User: What is the target, and where does the binder sit on it?

Reply: The target is archaeal Rpp21, a protein subunit of the tRNA-processing enzyme RNase P. The site is a largely helical surface near its N-terminus, mixing hydrophobic and positively charged side chains. Every structure and binding outcome here comes from computation rather than from experiment.

User: The binder is a 63-residue minibinder, and these are the sequences.

Target: MPRQSPKTKDLARAIARKRVAGLISLSEKALRDGNQELSRRYAELASKIQSHYRIRPSLRYRVCKNCGSILVPGITSSTRLSSSRGYIVVKCMVCGTELHKVYKK

Starting binder: GDDDDDEKLIKILLEEKKLLLETGSKEDIEDFKEFVKDAAKVSPNFAPVAEEIIKVAEKKLAQ

Modelled complex:
């Protein structure tokens, strides 16, 4: 079977990027509708496609790496400043995992 | 390589099909159908599965 050209891979990645954004939106909508399990399944699919096509930016701040929950500020995630250290702490409220988002420059 | 990548994508899309046909709005299903069409254009090994997904999606949209 012929290998895909570099231009074909770039086009596939662009198409997949649009789908990842769509799946994130579906995940958030399901969460707003109170269906947390469906929300998690859409977020999982988004993560699989992002990983498959190596899409940037990663879903590090959108989908919890530990439990797979969609991270929605004020619902499934909380944020706080660590101004002395120059980062924002994003906490997944479903599993308690914390990440740091650098913001000072 | 490429054959393994196609199998992974097929599995992902079949899972999405199941979710959308049970829980998706008509708009969500149409958006998915367009994605599947576009993916088939750039991944020819995917075309037979894409045709099947499109047929099922169109039947659901007609209900």

Each round is compared with the parent sequence, meaning the best design so far. Is E16W expected to increase the binder's affinity?

Reply: No, a decrease is expected. Glu16, in the binder's first helix, forms a salt bridge with target Arg19 and packs against target Leu23 and Leu45. Tryptophan removes the charge and adds bulk, and the variant has no reliable pose.

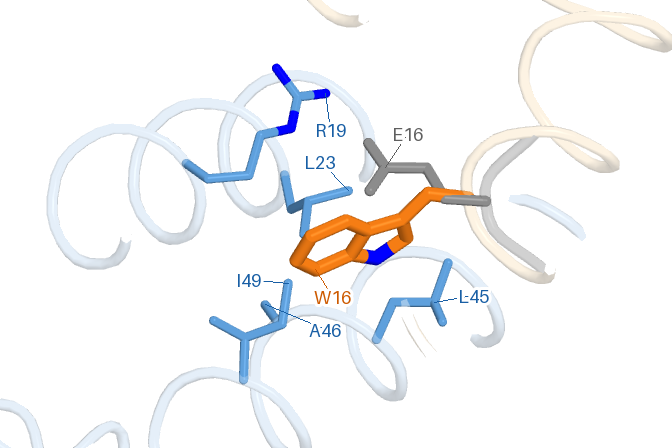
E16W overlaid on the parent's pose, with the old side chain gray, the new one orange, and target residues, including Arg19, Leu23 and Leu45, blue. These views use one predicted model apiece and draw its polar contacts as dashes; the text follows the consensus of the predictions, so the two can differ.

User: Does E16I retain, exceed or fall short of the parent's binding?

Reply: It is predicted to fall short, again without a dependable pose. Isoleucine could suit the target's nearby leucines, but it cannot pair with target Arg19, which suggests that hydrophobic contact alone is not enough here.

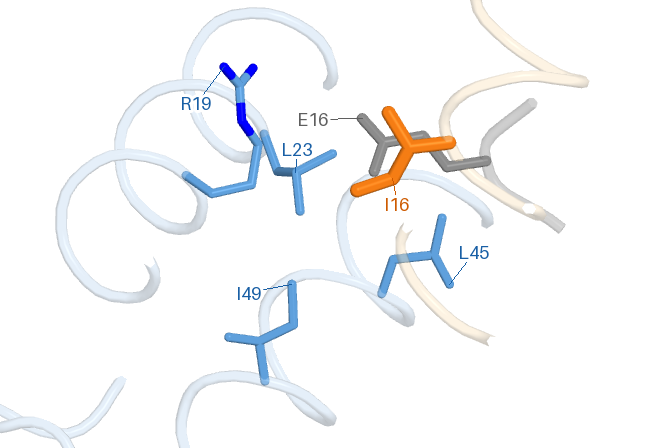
E16I with target Arg19, Leu23, Leu45 and Ile49.

User: S43Q: keep or toss, binding-wise?

Reply: Keep; predicted binding improves. Ser43, in a binder loop, hydrogen-bonds to target Gln4. Glutamine instead packs against target Ala12 and hydrogen-bonds to target Tyr53. Its longer reach probably ties the loop to a firmer part of the target than the N-terminal tail. This variant becomes the parent sequence.

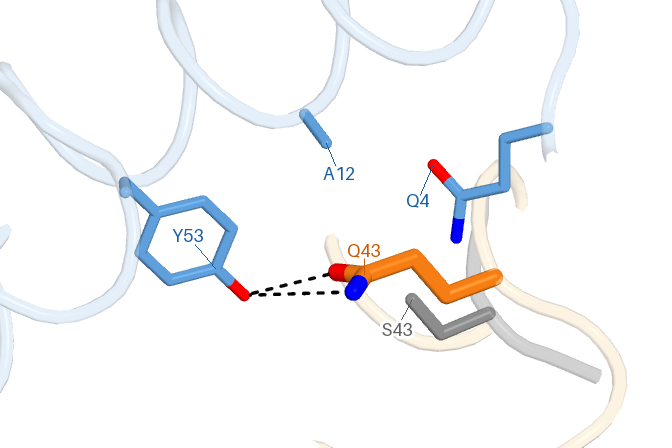
S43Q with target Gln4, Ala12 and Tyr53.

User: Are I12W and N45I together expected to raise affinity?

Reply: No, a large decrease is expected. Ile12, in the binder's first helix, rests against target Lys48 and Ile49, while Asn45 in its third helix has no consistent contact. The variant cannot be placed with confidence. Tryptophan may crowd the interface, but the two substitutions cannot be separated here.

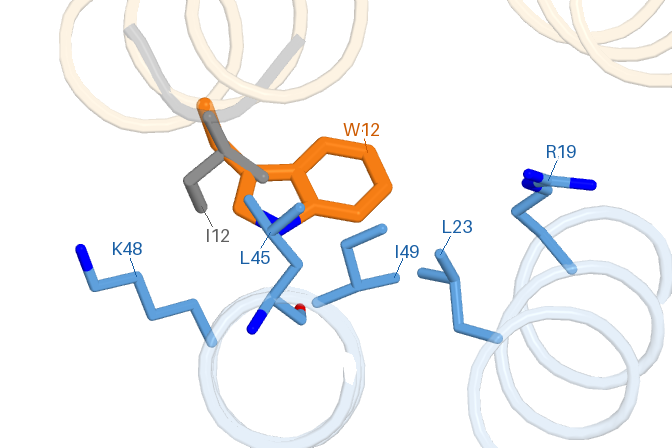
I12W overlaid on the parent's pose, near target Leu45, Lys48 and Ile49.

User: How does I12L compare with the parent?

Reply: It falls far short in the predictions, with no trustworthy pose. Leucine matches isoleucine in size and hydrophobicity but branches farther from the backbone. The fit against target Lys48 and Ile49 therefore seems to depend on shape.

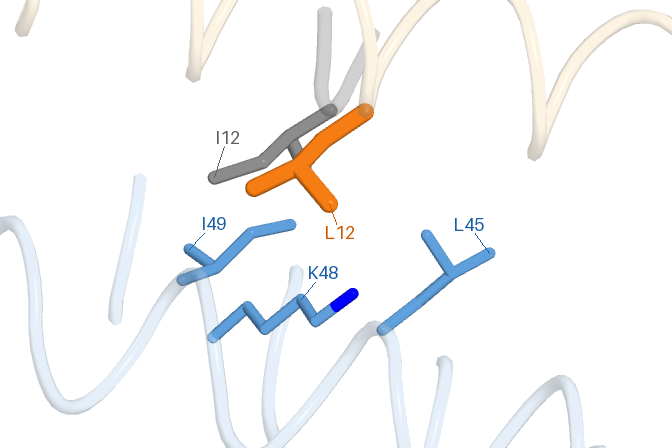
I12L with target Leu45, Lys48 and Ile49.

User: L20Q with E22Y: keep or toss?

Reply: Keep; predicted binding improves greatly. Both lie in the binder's first helix. Leu20 packs against target Tyr42, whereas Gln20 only grazes target Arg19, Leu26 and Tyr42. Glu22 brushes target Arg41, and Tyr22 has no lasting contact. Binder Glu16 also loses its packing with target Leu23, and binder Gln43 with target Ala12. These contacts do not explain the gain, and neither substitution can take the credit alone. Both enter the parent sequence.

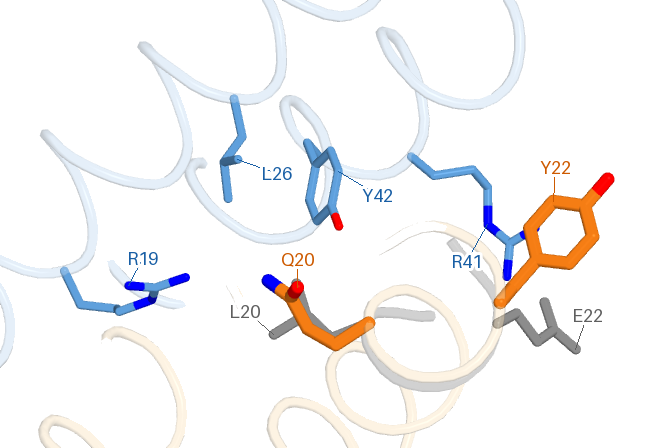
L20Q and E22Y with target Arg19, Leu26, Arg41 and Tyr42.

User: Should D5R increase affinity?

Reply: No, a large drop is expected. Asp5, near the start of the binder's first helix, lies against target His52. Arginine brings a long, positive side chain toward an already basic target, which may be why no convincing pose emerges.

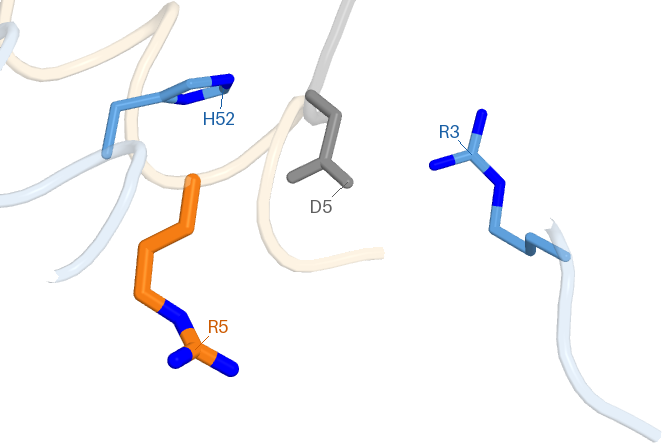
D5R overlaid on the parent's pose, with target Arg3 and His52.

User: Does I12Y match, beat or trail the parent?

Reply: It is predicted to trail far behind. A broad, hydroxyl-bearing ring replaces the compact side chain that meets target Lys48 and Ile49, and the placement becomes uncertain. Together with the leucine result, this suggests a closely fitted spot at binder position 12.

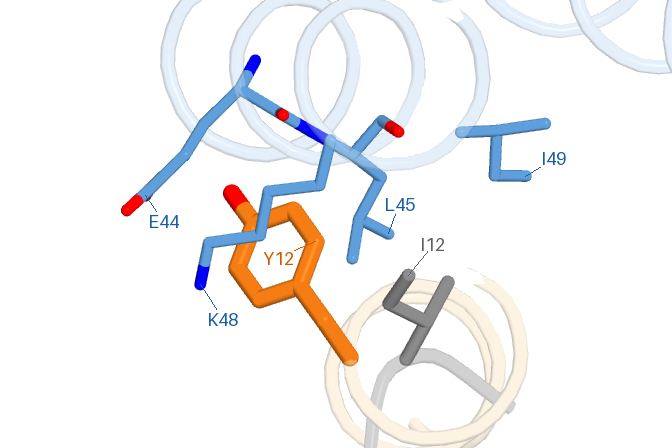
I12Y overlaid on the parent's pose, with target Glu44, Leu45, Lys48 and Ile49.

User: Keep or toss D2G plus E15Y?

Reply: Toss; modelled binding worsens sharply, and no reliable pose remains. In the binder's first helix, Asp2 only skims target Arg3, while Glu15 forms a salt bridge with target Arg41 and packs against target Leu45. Losing that bridge is a plausible cause, but glycine could also loosen the start of the helix.

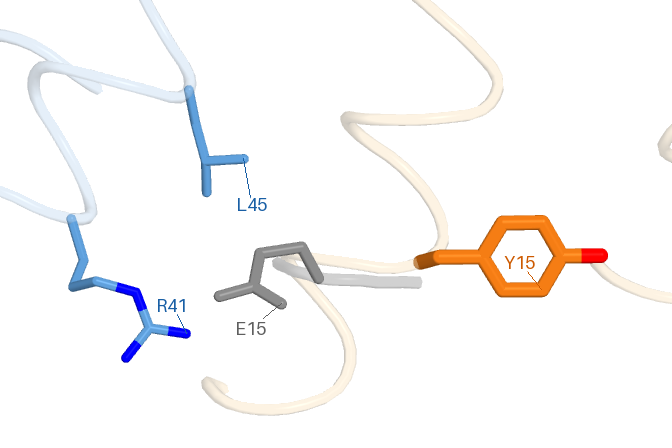
E15Y overlaid on the parent's pose, with target Arg41 and Leu45.

User: Is an affinity gain expected from E15D with A39M?

Reply: No, a large loss is expected, with no dependable pose. Aspartate keeps the charge of binder Glu15 but is a carbon shorter, so it may reach target Arg41 and Leu45 poorly. Ala39, in the binder's second helix, makes only glancing contact with target Ile15, and methionine adds bulk there. This round alone cannot say which matters.

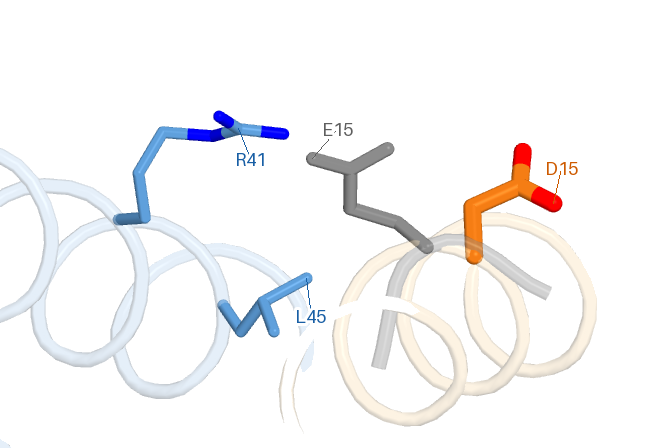
E15D overlaid on the parent's pose, with target Arg41 and Leu45.

User: Does E16H retain, exceed or fall short of the parent's binding?

Reply: It is predicted to fall far short and has no credible pose. Histidine is polar but offers no negative charge to target Arg19. Tryptophan, isoleucine and histidine all give up that salt bridge, making it the likeliest shared explanation.

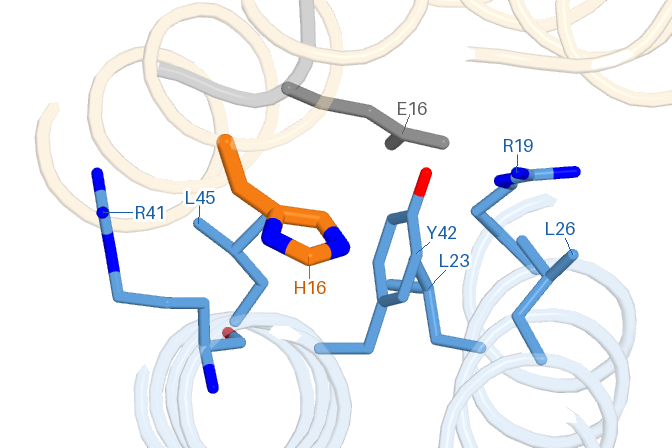
E16H overlaid on the parent's pose, near target Arg19, Leu23 and Leu45.

User: T23L: keep or toss?

Reply: Toss; predicted binding is much worse. Thr23, at the far end of the binder's first helix, packs against target Leu38. Leucine might seem a natural partner, yet the variant has no well-defined placement. The spot may need threonine's smaller size or its hydroxyl, which hydrogen-bonds to target Tyr42 in the starting design.

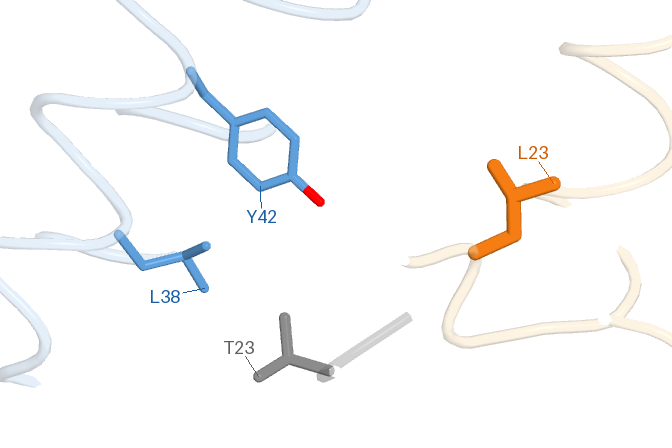
T23L overlaid on the parent's pose, with target Leu38 and Tyr42.

User: Are L19Y and D38N expected to strengthen binding?

Reply: No, a steep decrease is expected, with the pose unresolved. Leu19 in the binder's first helix nestles among target Leu38, Arg41 and Tyr42, where tyrosine may be too large. Asp38 in its second helix lies against target Ile15, and asparagine keeps the shape but removes the charge. Either could be responsible.

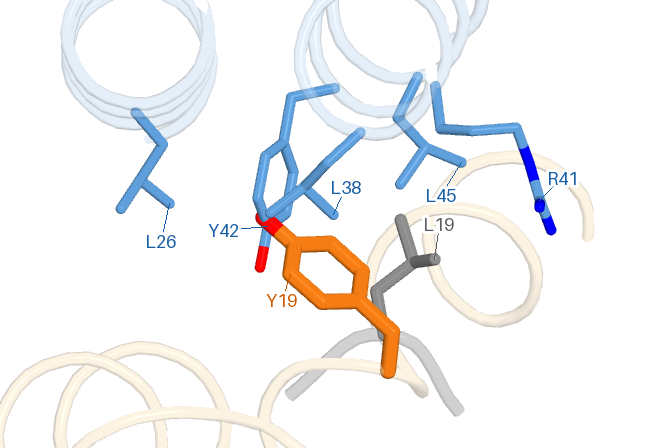
L19Y overlaid on the parent's pose, near target Leu38, Arg41 and Tyr42.

User: Where does D5T stand against the parent?

Reply: Far below it in the predictions, with no secure pose to replace the contact between binder Asp5 and target His52. Threonine is small and neutral, so arginine's bulk and positive charge cannot be the whole story at this position. Both variants lose an acid, which may complement the basic target or stabilize the start of the helix.

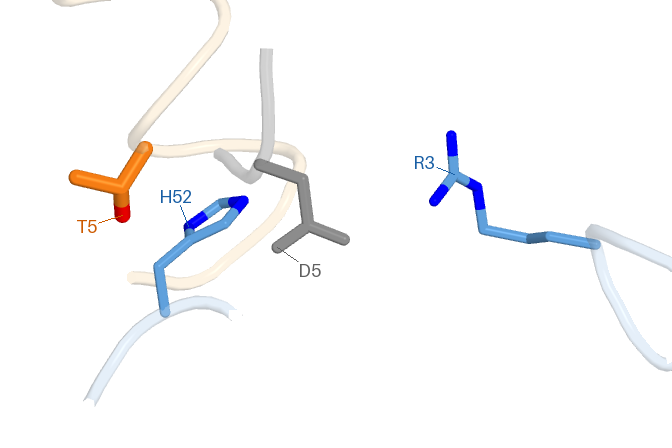
D5T overlaid on the parent's pose, with target Arg3 and His52.

User: A39M on its own: keep or toss?

Reply: Keep; predicted binding improves. Where binder Ala39 scarcely reaches target Ile15, methionine packs against target Ala12, Ile15, Ala16 and Tyr53. Its flexible, nonpolar chain appears to fill a hydrophobic hollow that alanine leaves empty. This also points to E15D as the source of the earlier pair's loss. A39M joins the parent sequence.

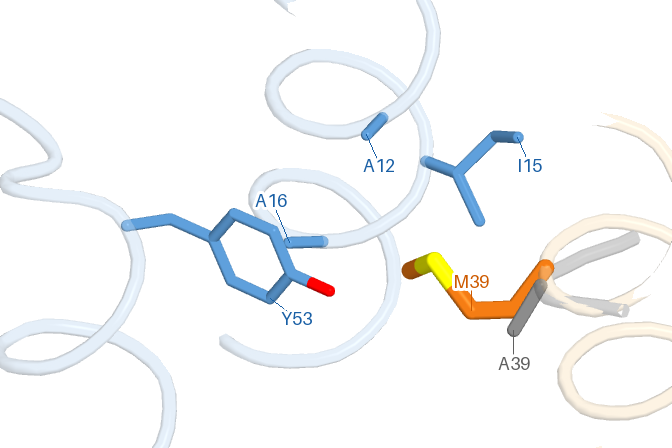
A39M with target Ala12, Ile15, Ala16 and Tyr53.

User: Is D3S with D5R expected to increase affinity?

Reply: No, a large decrease is expected, without a reliable pose. Binder Asp3, early in the first helix, has no persistent contact, while Asp5 now hydrogen-bonds to target His52 through the backbone. The result agrees with D5R alone on an earlier parent, so it says little about D3S.

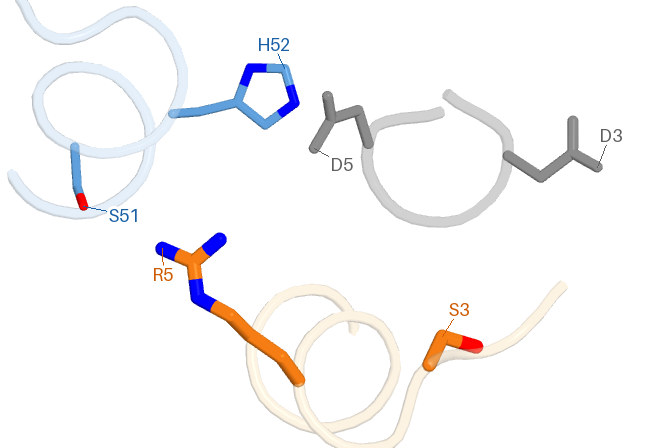
D3S and D5R overlaid on the parent's pose, with target Ser51 and His52.

User: Do D2E and L9I together retain, exceed or fall short of the parent's binding?

Reply: They are predicted to fall far short, and the placement is uncertain. Binder Asp2 has no stable contact, and glutamate preserves its charge. Leu9, in the binder's first helix, packs against target Tyr53. Isoleucine's different branching could disturb that fit, though neither substitution is tested alone.

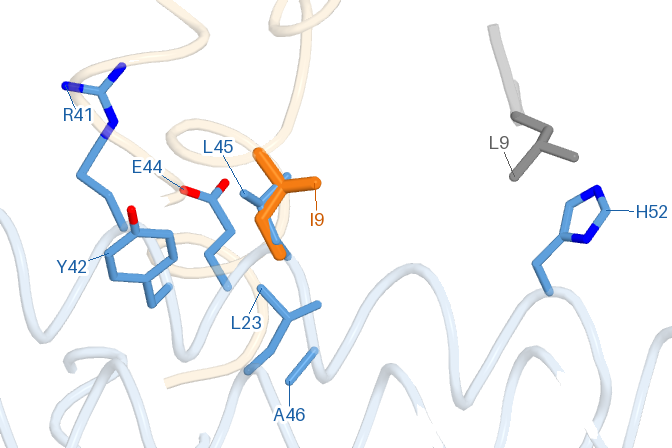
L9I overlaid on the parent's pose, with target residues including Leu45, Ala46 and His52.

User: D3S by itself: keep or toss?

Reply: Toss; predicted binding is far worse, and the binder adopts a different pose. Neither aspartate nor serine at binder position 3 holds a steady contact, so direct contacts do not explain this. An effect on overall charge or on the start of the helix is possible.

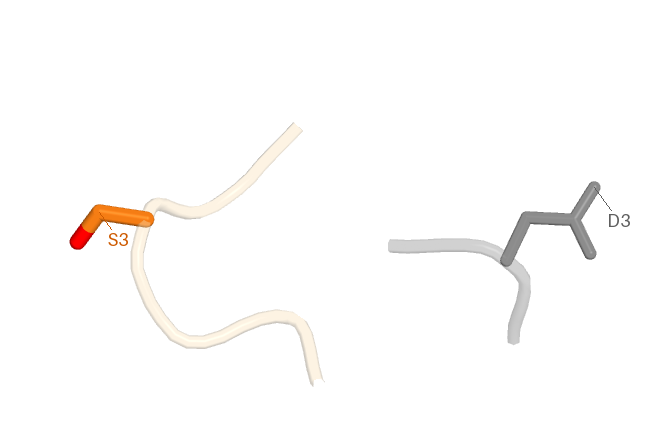
D3S with the parent binder overlaid on the variant's pose, and no target residue near enough to be drawn.

User: Which design comes out best overall?

Reply: The one carrying S43Q, L20Q, E22Y and A39M. Its predicted binding is far better than the starting design's, and its interface is modelled with confidence.

Final binder: GDDDDDEKLIKILLEEKKLQLYTGSKEDIEDFKEFVKDMAKVQPNFAPVAEEIIKVAEKKLAQ

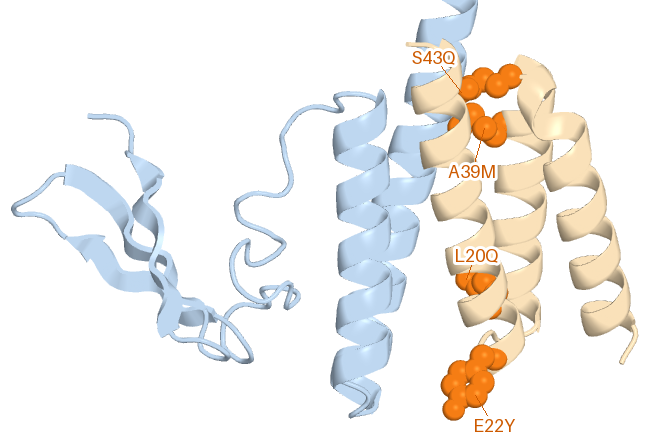
The whole final complex, with the target pale blue, the binder pale orange and side chains that differ from the start as orange spheres.

User: What does this target want from a binder?

Reply: The predictions favor a first helix with closely fitted aliphatic side chains: Leu9 on target Tyr53, Ile12 on target Lys48 and Ile49, and Leu19 on target Arg41 and Tyr42, with the small Thr23 against target Leu38. They also favor binder glutamates at 15 and 16, both lying on target Leu45, with Glu16 bridging to target Arg19. The acidic start of the helix is best kept, including Asp3 and, beside target His52, Asp5.

On the binder's second helix, Phe35, Asp38, Met39 and Val42 gather around target Ile15, and Asp28 pairs with target Lys29. The modelled gains with a clear explanation come from added reach: a flexible hydrophobe at binder position 39 and a long hydrogen-bonding side chain at 43, both meeting target Tyr53. Gln20 and Tyr22 are favored as a pair, for unclear reasons.

The predictions argue against replacing the binder's acids at 3, 5 and 16, shortening Glu15, putting leucine at 23, or changing the shape of Ile12, even to its isomer leucine.